User: What is the target?

Expert: It is a HicA-family addiction module toxin from Caldithrix sp. RBG_13_44_9, possibly just one domain of it.

User: The binder is an antibody Fv, numbered sequentially along each chain.

Target sequence: MSGRATIDLKVVRKKLRKLGFEEFKGAKHEKWKHPDGRIVMLSRGNQDVGPTLLKSICSQAIIDVHTFLKT

Starting design: VH: QVQLQESGGGLVQPRGSLKLSCAASGFDFSNSFMNWVRQAPGKGLEWVARINAKNQNYATYYADSVRDRFTISRDDSQSMLYLQMNNLKTEDTGIYYCVRLDPSGTFDYWGQGTTLTVSS VL: DIQLTQSPSSLAVSAGEKVTMNCKSSQNLSYNKYGKNFLAWYRQKPGQSPKLLIYWASDRYSGVPDRFTGSGSGTDFTLTISSVQAEDLAVYYCKQELLYPTFGGGTKLEIK

Backbone model:
């Protein structure tokens, strides 16, 4: 069993910002809001993002994974 | 190849009801936010309603002009968007567009529209 | 509600001329200070549904000719067509892209 496709959480945050999301401060969990009401929840910390978490993030952002990675 | 096809428009009397449909194809409908936008004859555009995807709990949002009279809904298994319109008024007359929200947060694909006429 | 006021309401120009039209928002649309202004421009040709031209105030949508330029920030936005062509006969709408979106009243462009 091997899987090595991960992406730095810092990169994920940068892509969310380019897509128009902004971090909502003061929330219990790391929460990113888009002005059109979309919400993306991230886990705490500076962890690498694996395929499962990446798929969840993209689903919340209403963007396919391929397009997200190219952002 | 994104296609949005509205149907179900027609002539209805005031206080009547009508249900619009929109068949979607060529994209991942179940993960898309969907909208209705209308245009009265010879007038500008008015956003009517939005329904979010399943992972956003299918949350719905309505313009004040239609709140409590219109209900937006979807069937992800059939890639269908709906608008149930009750207690219709003459000011509801217009072309109704099915509209996709794209990843940039804007309306990138519009159907051809279906016409609702509310007249006694 | 965020009000968008477009000007002029209509104009007529000759093919090849430069056209500028404006959209003023009652509220600042620079929601994300690191990102974009949440304003889009649409073209609606006679008898057709609207088509997206510009998003995030200044980004051209795929396939949109480079004669279309969006500019501005905050509350004041401009759509410019650098050399108008016959197929640009349309009504142009701006739209703010927050949770409860609103459209401007439109600018009708006619070709002499």
């Amino acid at each position: 069993m091997s899987g090595r496709a991960t992406i730095d959480l810092k990169v994920v945050r940068k892509k969310l910002r380019k897509l128009g999301f902004e971090e909502f401060k003061g929330a219990k969990h790391e929460k990113w809001k888009h002005p059109d009401g979309r919400i993306v929840m991230l886990s705490r910390g500076n962890q690498d993002v694996g395929p499962t978490l990446l798929k969840s993030i993209c689903s919340q952002a209403i963007i396919d994974v391929h397009t997200f990675l190219k952002t | 190849q994104v296609q949005l096809q509205e149907s179900g428009g027609g002539l209805v009397q005031p206080r009547g009801s009508l249900k619009l449909s929109c068949a979607a194809s060529g994209f991942d409908f179940s993960n898309s936010f969907m909208n209705w936008v209308r245009q009265a004859p010879g007038k500008g555009l008015e956003w009517v309603a939005r329904i979010n995807a399943k992972n956003q709990n299918y949350a719905t949002y309505y313009a004040d002009s239609v709140r409590d009279r219109f209900t937006i809904s979807r069937d992800d298994s059939q890639s269908m968007l709906y608008l149930q319109m009750n207690n219709l008024k003459t000011e509801d007359t217009g072309i109704y567009y099915c509209v996709r929200l794209d990843p940039s947060g804007t309306f990138d694909y519009w159907g051809q529209g279906t016409t609702l006429t509310v007249s006694s | 509600d965020i009000q968008l006021t477009q000007s002029p309401s209509s104009l007529a120009v000759s093919a090849g001329e430069k056209v500028t039209m404006n959209c003023k928002s009652s509220q600042n649309l620079s929601y994300n200070k690191y990102g974009k202004n949440f304003l889009a421009w649409y073209r609606q040709k006679p008898g057709q549904s609207p088509k997206l031209l510009i998003y995030w105030a200044s980004d051209r949508y795929s396939g949109v000719p480079d004669r279309f330029t969006g500019s501005g920030s905050g509350t004041d936005f401009t759509l410019t067509i650098s050399s108008v062509q016959a197929e640009d006969l349309a009504v142009y709408y701006c739209k703010q892209e927050l949770l409860y979106p609103t459209f401007g009243g439109g600018t009708k462009l006619e070709i002499k």

Where is the site?

Expert: It spans the target's helix and loop residues from Lys14 to Glu22, the strand and loop stretch from His34 to Ile39, and the region from Ser59 to Thr67. Every structure and binding effect here is inferred by computation, not observed.

User: I'm thinking about light-chain W56D. That CDR-L2 tryptophan packs on target Leu19. Worth it?

Expert: Probably not; binding is predicted to fall, and no reliable pose emerges. A small, charged aspartate is likely a poor partner for leucine. The starting design remains the current lead.

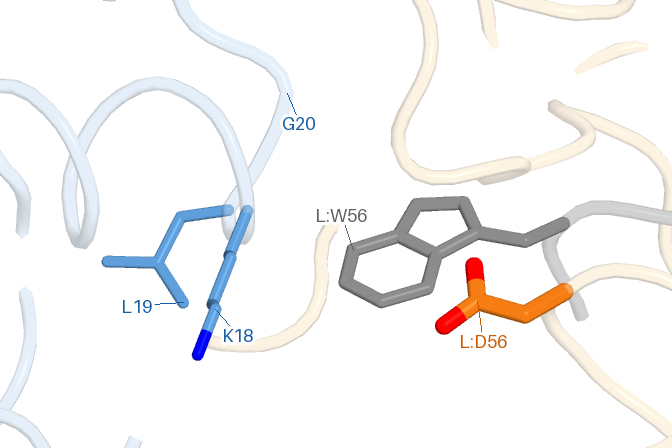
Light-chain W56D beside target Lys18, Leu19 and Gly20, with the old side chain gray, the new one orange and target residues blue. Each close-up shows one of several predicted models, with close polar atoms joined by dashes; some don't hold up in repeat predictions, and the text doesn't count them.

User: Do heavy-chain N55Q and light-chain Y31M and F38L improve complementarity? Asn55 hydrogen-bonds to target Ser59, Tyr31 rests on target Pro35, and Phe38 on target Gly20, His34 and Pro35.

Expert: No, predicted binding is about unchanged, so the lead stays. The pose shifts: Gln55 bonds to the target's Ile39 backbone, Met31 covers target Gly20 and Pro35, and Leu38 makes no lasting contact. Gains and losses seem to cancel.

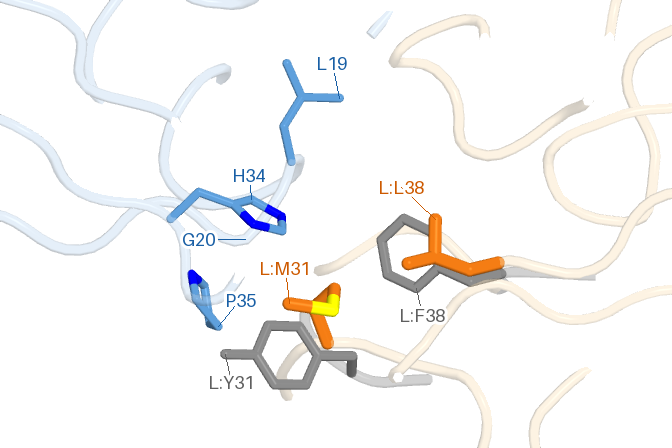
Light-chain Y31M and F38L near target Gly20, His34 and Pro35, with the old binder overlaid on the new pose.

User: Is binding preserved with heavy-chain R50G and G105L? Arg50 hydrogen-bonds to the target's Asp36 backbone, while Gly105 grazes target His34, Asp36 and Arg38.

Expert: No, predicted binding drops sharply, with no dependable pose. Losing the arginine's bond or crowding a polar patch with leucine could each be responsible.

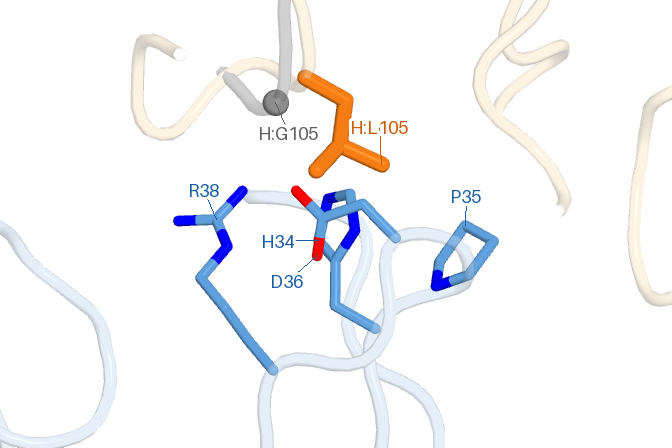
Heavy-chain G105L, overlaid on the earlier pose, near target His34, Asp36 and Arg38.

User: Evaluate heavy-chain S104A with light-chain Y34G and L99H. Ser104 brushes target His34 and Arg38, and Tyr34 packs on target Arg17. Leu99 lies against target Asp36 and shares a backbone hydrogen bond with target Pro35.

Expert: Predicted affinity decreases greatly, and the binder cannot be placed reliably. Glycine removes a packing ring and histidine may fit the target's loop poorly, but the effects cannot be separated.

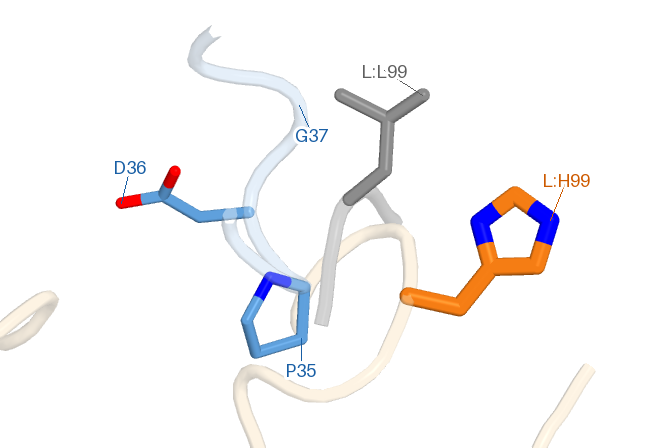
Light-chain L99H, overlaid on the earlier pose, near target Pro35, Asp36 and Gly37.

User: Good or bad for binding: heavy-chain P103Y with light-chain N32G? Pro103, in CDR-H3, packs on target Ile63, and its backbone bonds to target Arg38. Asn32 bonds to the target's Phe21 backbone and packs on target Glu22.

Expert: Good, with a large predicted gain, and this becomes the current lead. Tyr103 keeps the backbone bond and spreads across target Leu19, Ile63 and Thr67, a largely nonpolar surface suited to a ring. Gly32 hardly touches the target, but light-chain Lys33 gains a backbone bond to target Glu22 and light-chain Tyr34 reaches target Lys18. Either edit, or both, could be helping.

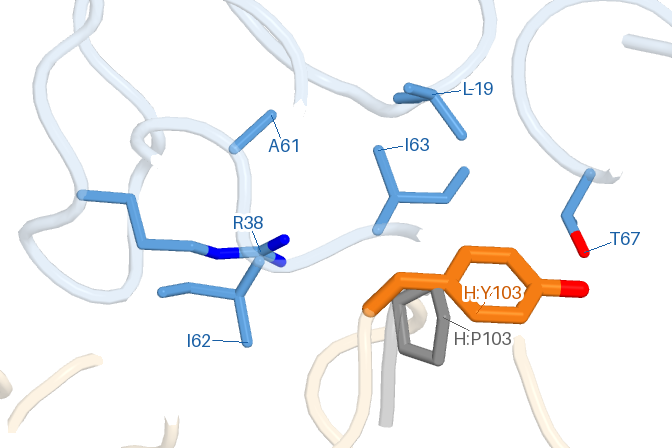
Heavy-chain P103Y among target Leu19, Arg38, Ile63 and Thr67.

User: Assuming a variant with heavy-chain Y103K and light-chain E97K and L98H were built, would it beat the current lead? Besides Tyr103's contacts, Glu97 skims target Asp36 and Leu98 packs on target Pro35.

Expert: Probably not; it is predicted to fall far short, with no convincing pose. Lysine at 103 would bring charge to a nonpolar patch near target Arg38, though the other edits may also hurt.

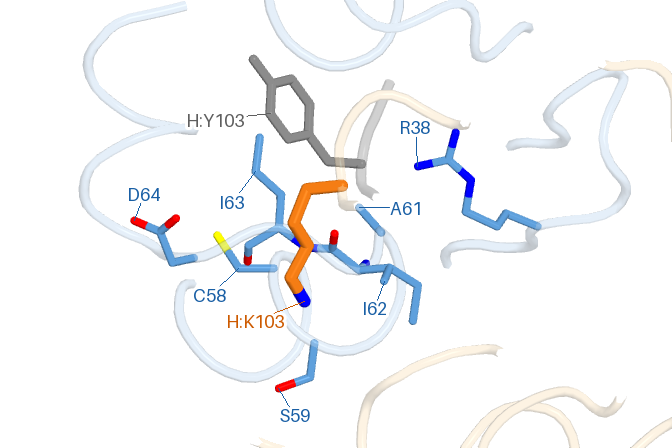
Heavy-chain Y103K, overlaid on the earlier pose, near target Arg38, Ile62 and Ile63.

User: I'm thinking about heavy-chain Y103L with light-chain K36N and L98T. Tyr103 and Leu98 sit as before, and Lys36 bonds to the target's Lys18 backbone and packs on target Leu19. Worth it?

Expert: Probably not; a steep fall in binding is predicted. Leu103 keeps target Arg38 and Ile63 but loses Leu19 and Thr67. Asn36 bonds to target Glu22 instead, and Thr98 scarcely reaches target Pro35. New polar contacts apparently cannot offset the lost packing.

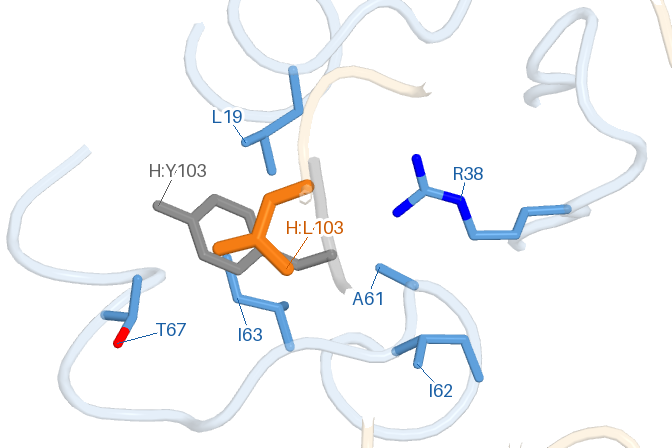
Heavy-chain Y103L among target Leu19, Arg38, Ile63 and Thr67.

User: Do light-chain G32P, Y34R and F38T improve complementarity? In CDR-L1, Gly32 grazes target Glu22, Tyr34 packs on target Arg17 and Lys18, and Phe38 on target His34 and Pro35.

Expert: No, modelled binding worsens greatly. Pro32 and Arg34 hold no stable contact, and Thr38 only brushes target Pro35. Two rings are gone, arginine may be repelled by the basic helix, and proline may constrain the loop.

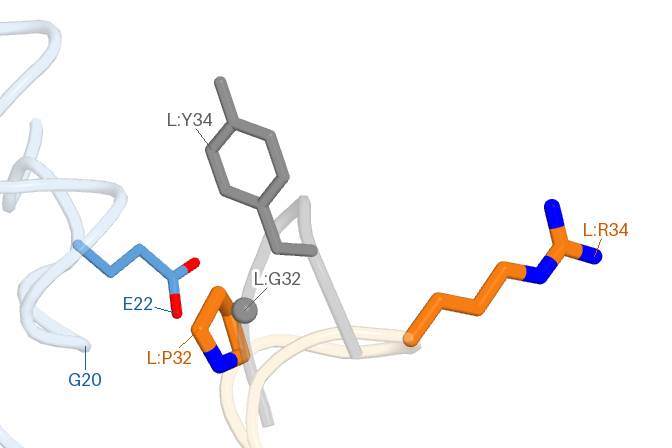
Light-chain Y34R and G32P near target Gly20 and Glu22, with the old binder overlaid on the new pose.

User: Is binding preserved with heavy-chain R50I alone? That CDR-H2 arginine bonds to the target's Asp36 backbone.

Expert: No, it is predicted to be much reduced, and no trustworthy pose remains. Isoleucine's side chain cannot donate a hydrogen bond, and the positive charge near an acidic residue is also lost. This single edit suggests Arg50 is an anchor.

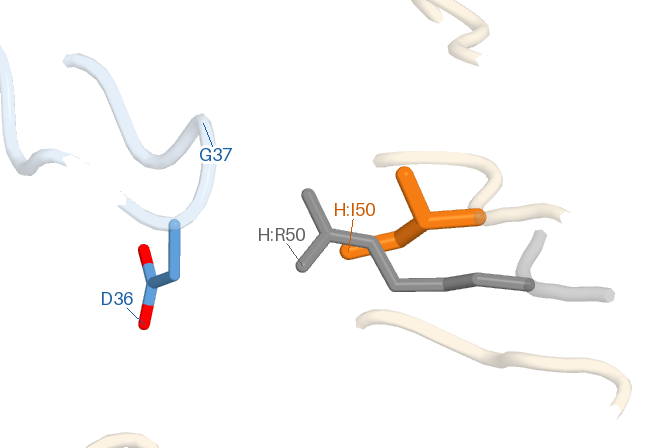
Heavy-chain R50I near target Asp36 and Gly37.

User: Evaluate heavy-chain N55S with light-chain E97Y and L99E. Asn55 bonds to the target's Ser59 backbone and packs on target Gln60. Glu97 skims target Asp36, and Leu99 holds target Pro35 and Asp36.

Expert: Predicted affinity decreases. Ser55 keeps the backbone bond, but neither Tyr97 nor Glu99 stays in contact. Replacing leucine with an acid beside target Asp36 is a plausible cause.

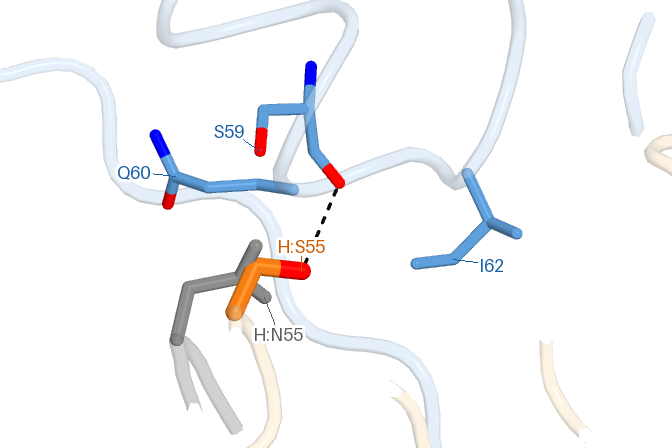
Heavy-chain N55S near target Ser59, Gln60 and Ile62.

User: Good or bad for binding: light-chain E97G alone? That CDR-L3 glutamate only skims target Asp36.

Expert: Good, by prediction, and it becomes the current lead. Gly97 makes equally little contact, so the contacts do not explain the gain. Removing a negative charge near target Asp36 may help, or the loop may settle more easily.

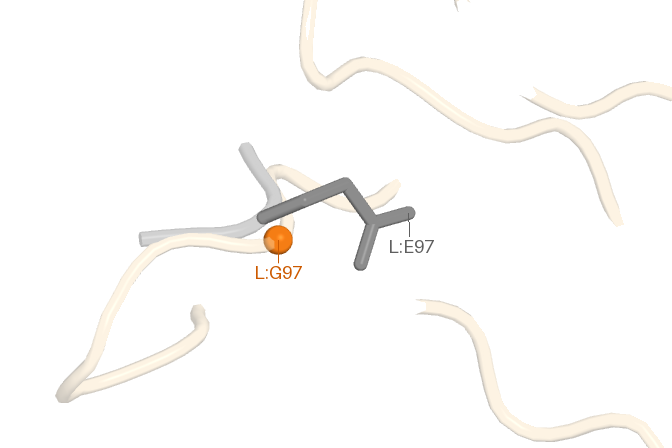
Light-chain E97G, with no target residue close enough to be drawn.

User: Assuming heavy-chain Y103L with light-chain L98T were built, would it beat the current lead? Tyr103 still covers target Leu19, Ile63 and Thr67, and Leu98 target Pro35.

Expert: Probably not; predicted binding falls far short. Leu103 again misses target Leu19 and Thr67, and Thr98 just brushes target Pro35 and Asp36. The pair costs heavily even without K36N. Leucine's shorter reach is a likely reason, but L98T may share the blame.

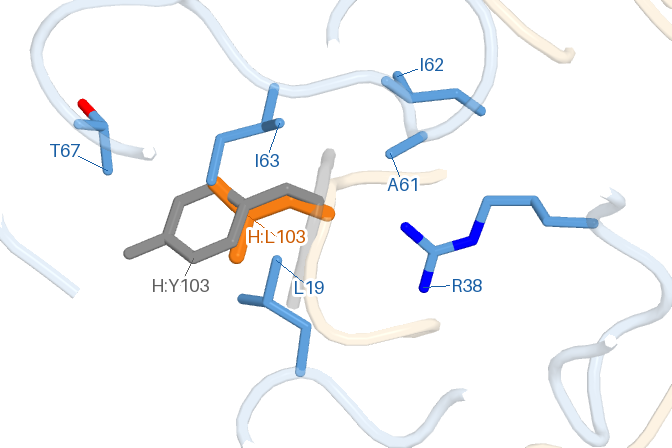
Heavy-chain Y103L beside target Leu19, Ile62, Ile63 and Thr67.

User: I'm thinking about heavy-chain N52D and G105S with light-chain K36L. Asn52 has no regular target contact, Gly105 grazes target Asp36 and Arg38, and Lys36 bonds to the target's Lys18 backbone. Worth it?

Expert: Probably, yes. A gain in binding is predicted, making this the current lead. Ser105 hydrogen-bonds to both target Asp36 and Arg38, as suits a small hydroxyl group that can donate and accept. Leu36 packs on target Leu19 and removes a positive charge beside the basic helix. Asp52 stays out of contact, and heavy-chain Tyr103 adds target Ile62. No edit can take sole credit.

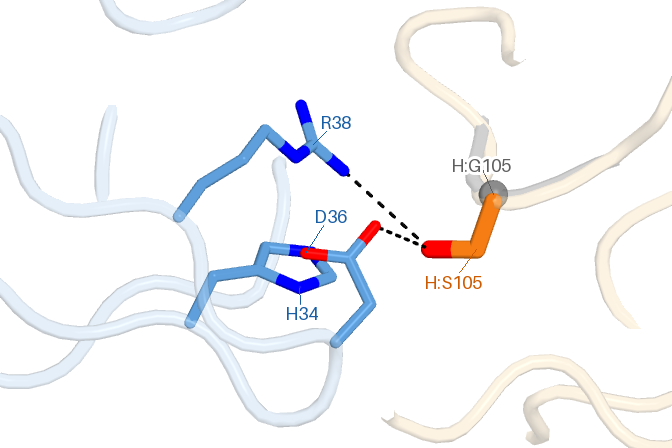
Heavy-chain G105S near target His34, Asp36 and Arg38.

User: Do heavy-chain F33E and Q56L with light-chain W56D improve complementarity? Phe33 packs on target Arg38 and Ile62, Gln56 bonds to the target's Ile39 backbone, and Trp56 packs on target Leu19.

Expert: No, computed binding is far worse, with no credible pose. W56D was already unfavorable alone, and the other edits remove another ring and a hydrogen-bonding side chain.

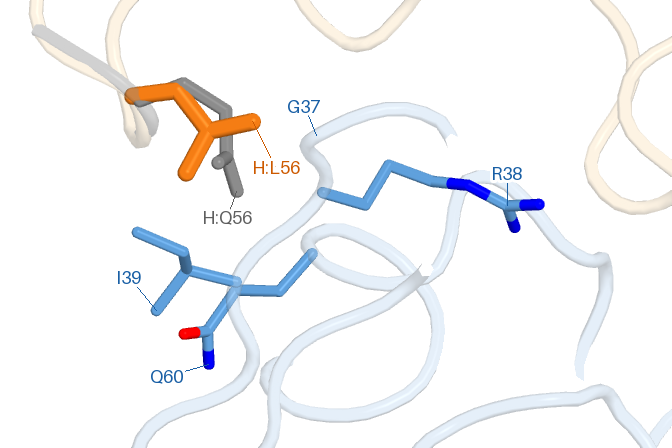
Heavy-chain Q56L, overlaid on the earlier pose, near target Arg38, Ile39 and Gln60.

User: Is binding preserved with heavy-chain D102N? Asp102 lightly touches target Arg38 and Ile62.

Expert: Yes, it is predicted to be essentially preserved, and the lead stays. Asn102 makes the same faint contacts, so the charge seems to matter little despite the nearby target arginine.

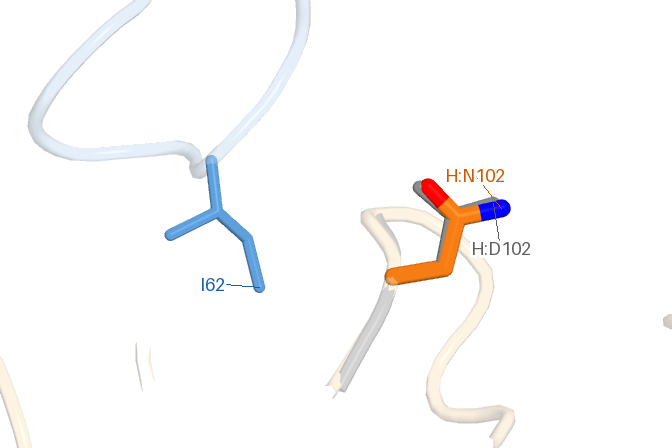
Heavy-chain D102N near target Ile62.

User: Evaluate heavy-chain R50L. Arg50 still bonds to the target's Asp36 backbone.

Expert: Predicted affinity decreases sharply. Leu50 has no lasting contact, and the binder adopts a different pose. As with isoleucine, nonpolar bulk apparently cannot replace arginine's long polar reach.

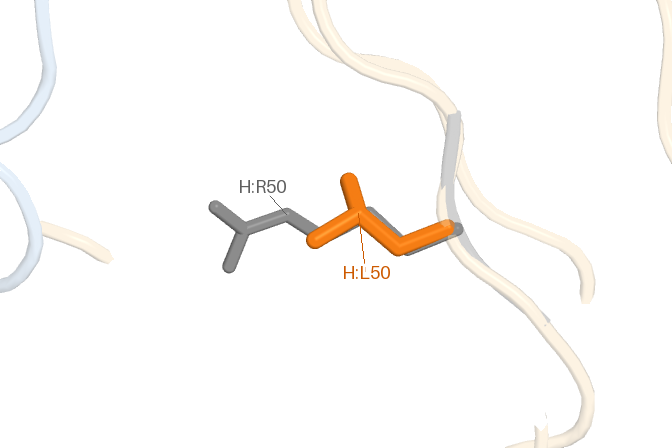
Heavy-chain R50L, with the old binder overlaid on the new pose and no target residue close enough to be drawn.

User: Good or bad for binding: heavy-chain N55S and S105G with light-chain D59E? Asn55 packs on target Gln60, Ser105 bonds to target Asp36 and Arg38, and Asp59 has no regular contact.

Expert: Bad, according to the prediction. Ser55 gains a bond to the target's Ser59 backbone and Glu59 stays out of contact, while Gly105 loses both of serine's bonds. That fits a useful role for Ser105 without isolating it.

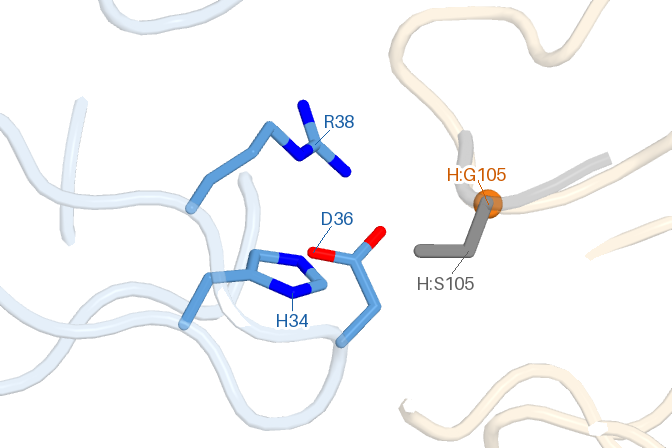
Heavy-chain S105G near target His34, Asp36 and Arg38.

User: Which design is best overall?

Expert: The one carrying heavy-chain N52D, P103Y and G105S and light-chain N32G, K36L and E97G. It is predicted to bind far better than the start, with a confidently modelled interface.

Final design: VH: QVQLQESGGGLVQPRGSLKLSCAASGFDFSNSFMNWVRQAPGKGLEWVARIDAKNQNYATYYADSVRDRFTISRDDSQSMLYLQMNNLKTEDTGIYYCVRLDYSSTFDYWGQGTTLTVSS VL: DIQLTQSPSSLAVSAGEKVTMNCKSSQNLSYGKYGLNFLAWYRQKPGQSPKLLIYWASDRYSGVPDRFTGSGSGTDFTLTISSVQAEDLAVYYCKQGLLYPTFGGGTKLEIK

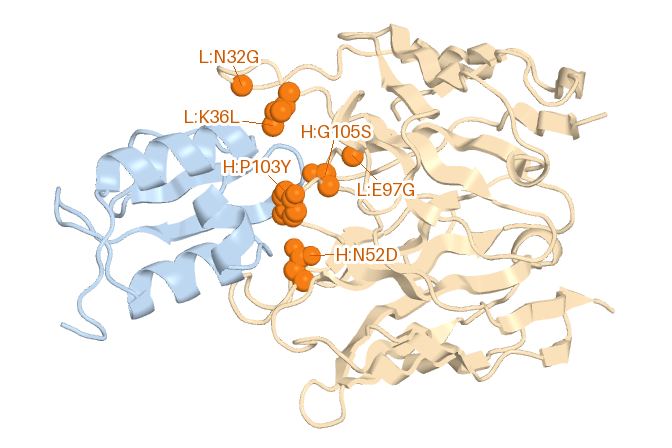
The whole final complex, with the target pale blue, the binder pale orange and side chains that differ from the start as orange spheres.

User: What does this target want from a binder?

Expert: The predictions favor polar partners at target Asp36 and Arg38, with packing around them. In the heavy chain, that means Arg50 reaching the target's Asp36 backbone, a small hydroxyl side chain at 105, and a large aromatic at 103 spanning target Leu19, Ile62, Ile63 and Thr67. Heavy-chain Phe33 and Gln56 add packing and a hydrogen bond.

In the light chain, they favor Trp56 and Leu36 against target Leu19, Tyr34 against target Arg17 and Lys18, Phe38 and Leu99 along the target's His34 to Asp36 stretch, and glycine over glutamate at 97.

Single edits argue most clearly against nonpolar replacements for heavy-chain Arg50 and against aspartate at light-chain 56. Combined edits also suggest avoiding a smaller or charged residue at heavy-chain 103, stripping both light-chain Tyr34 and Phe38 of their rings, or placing an acid at light-chain 99.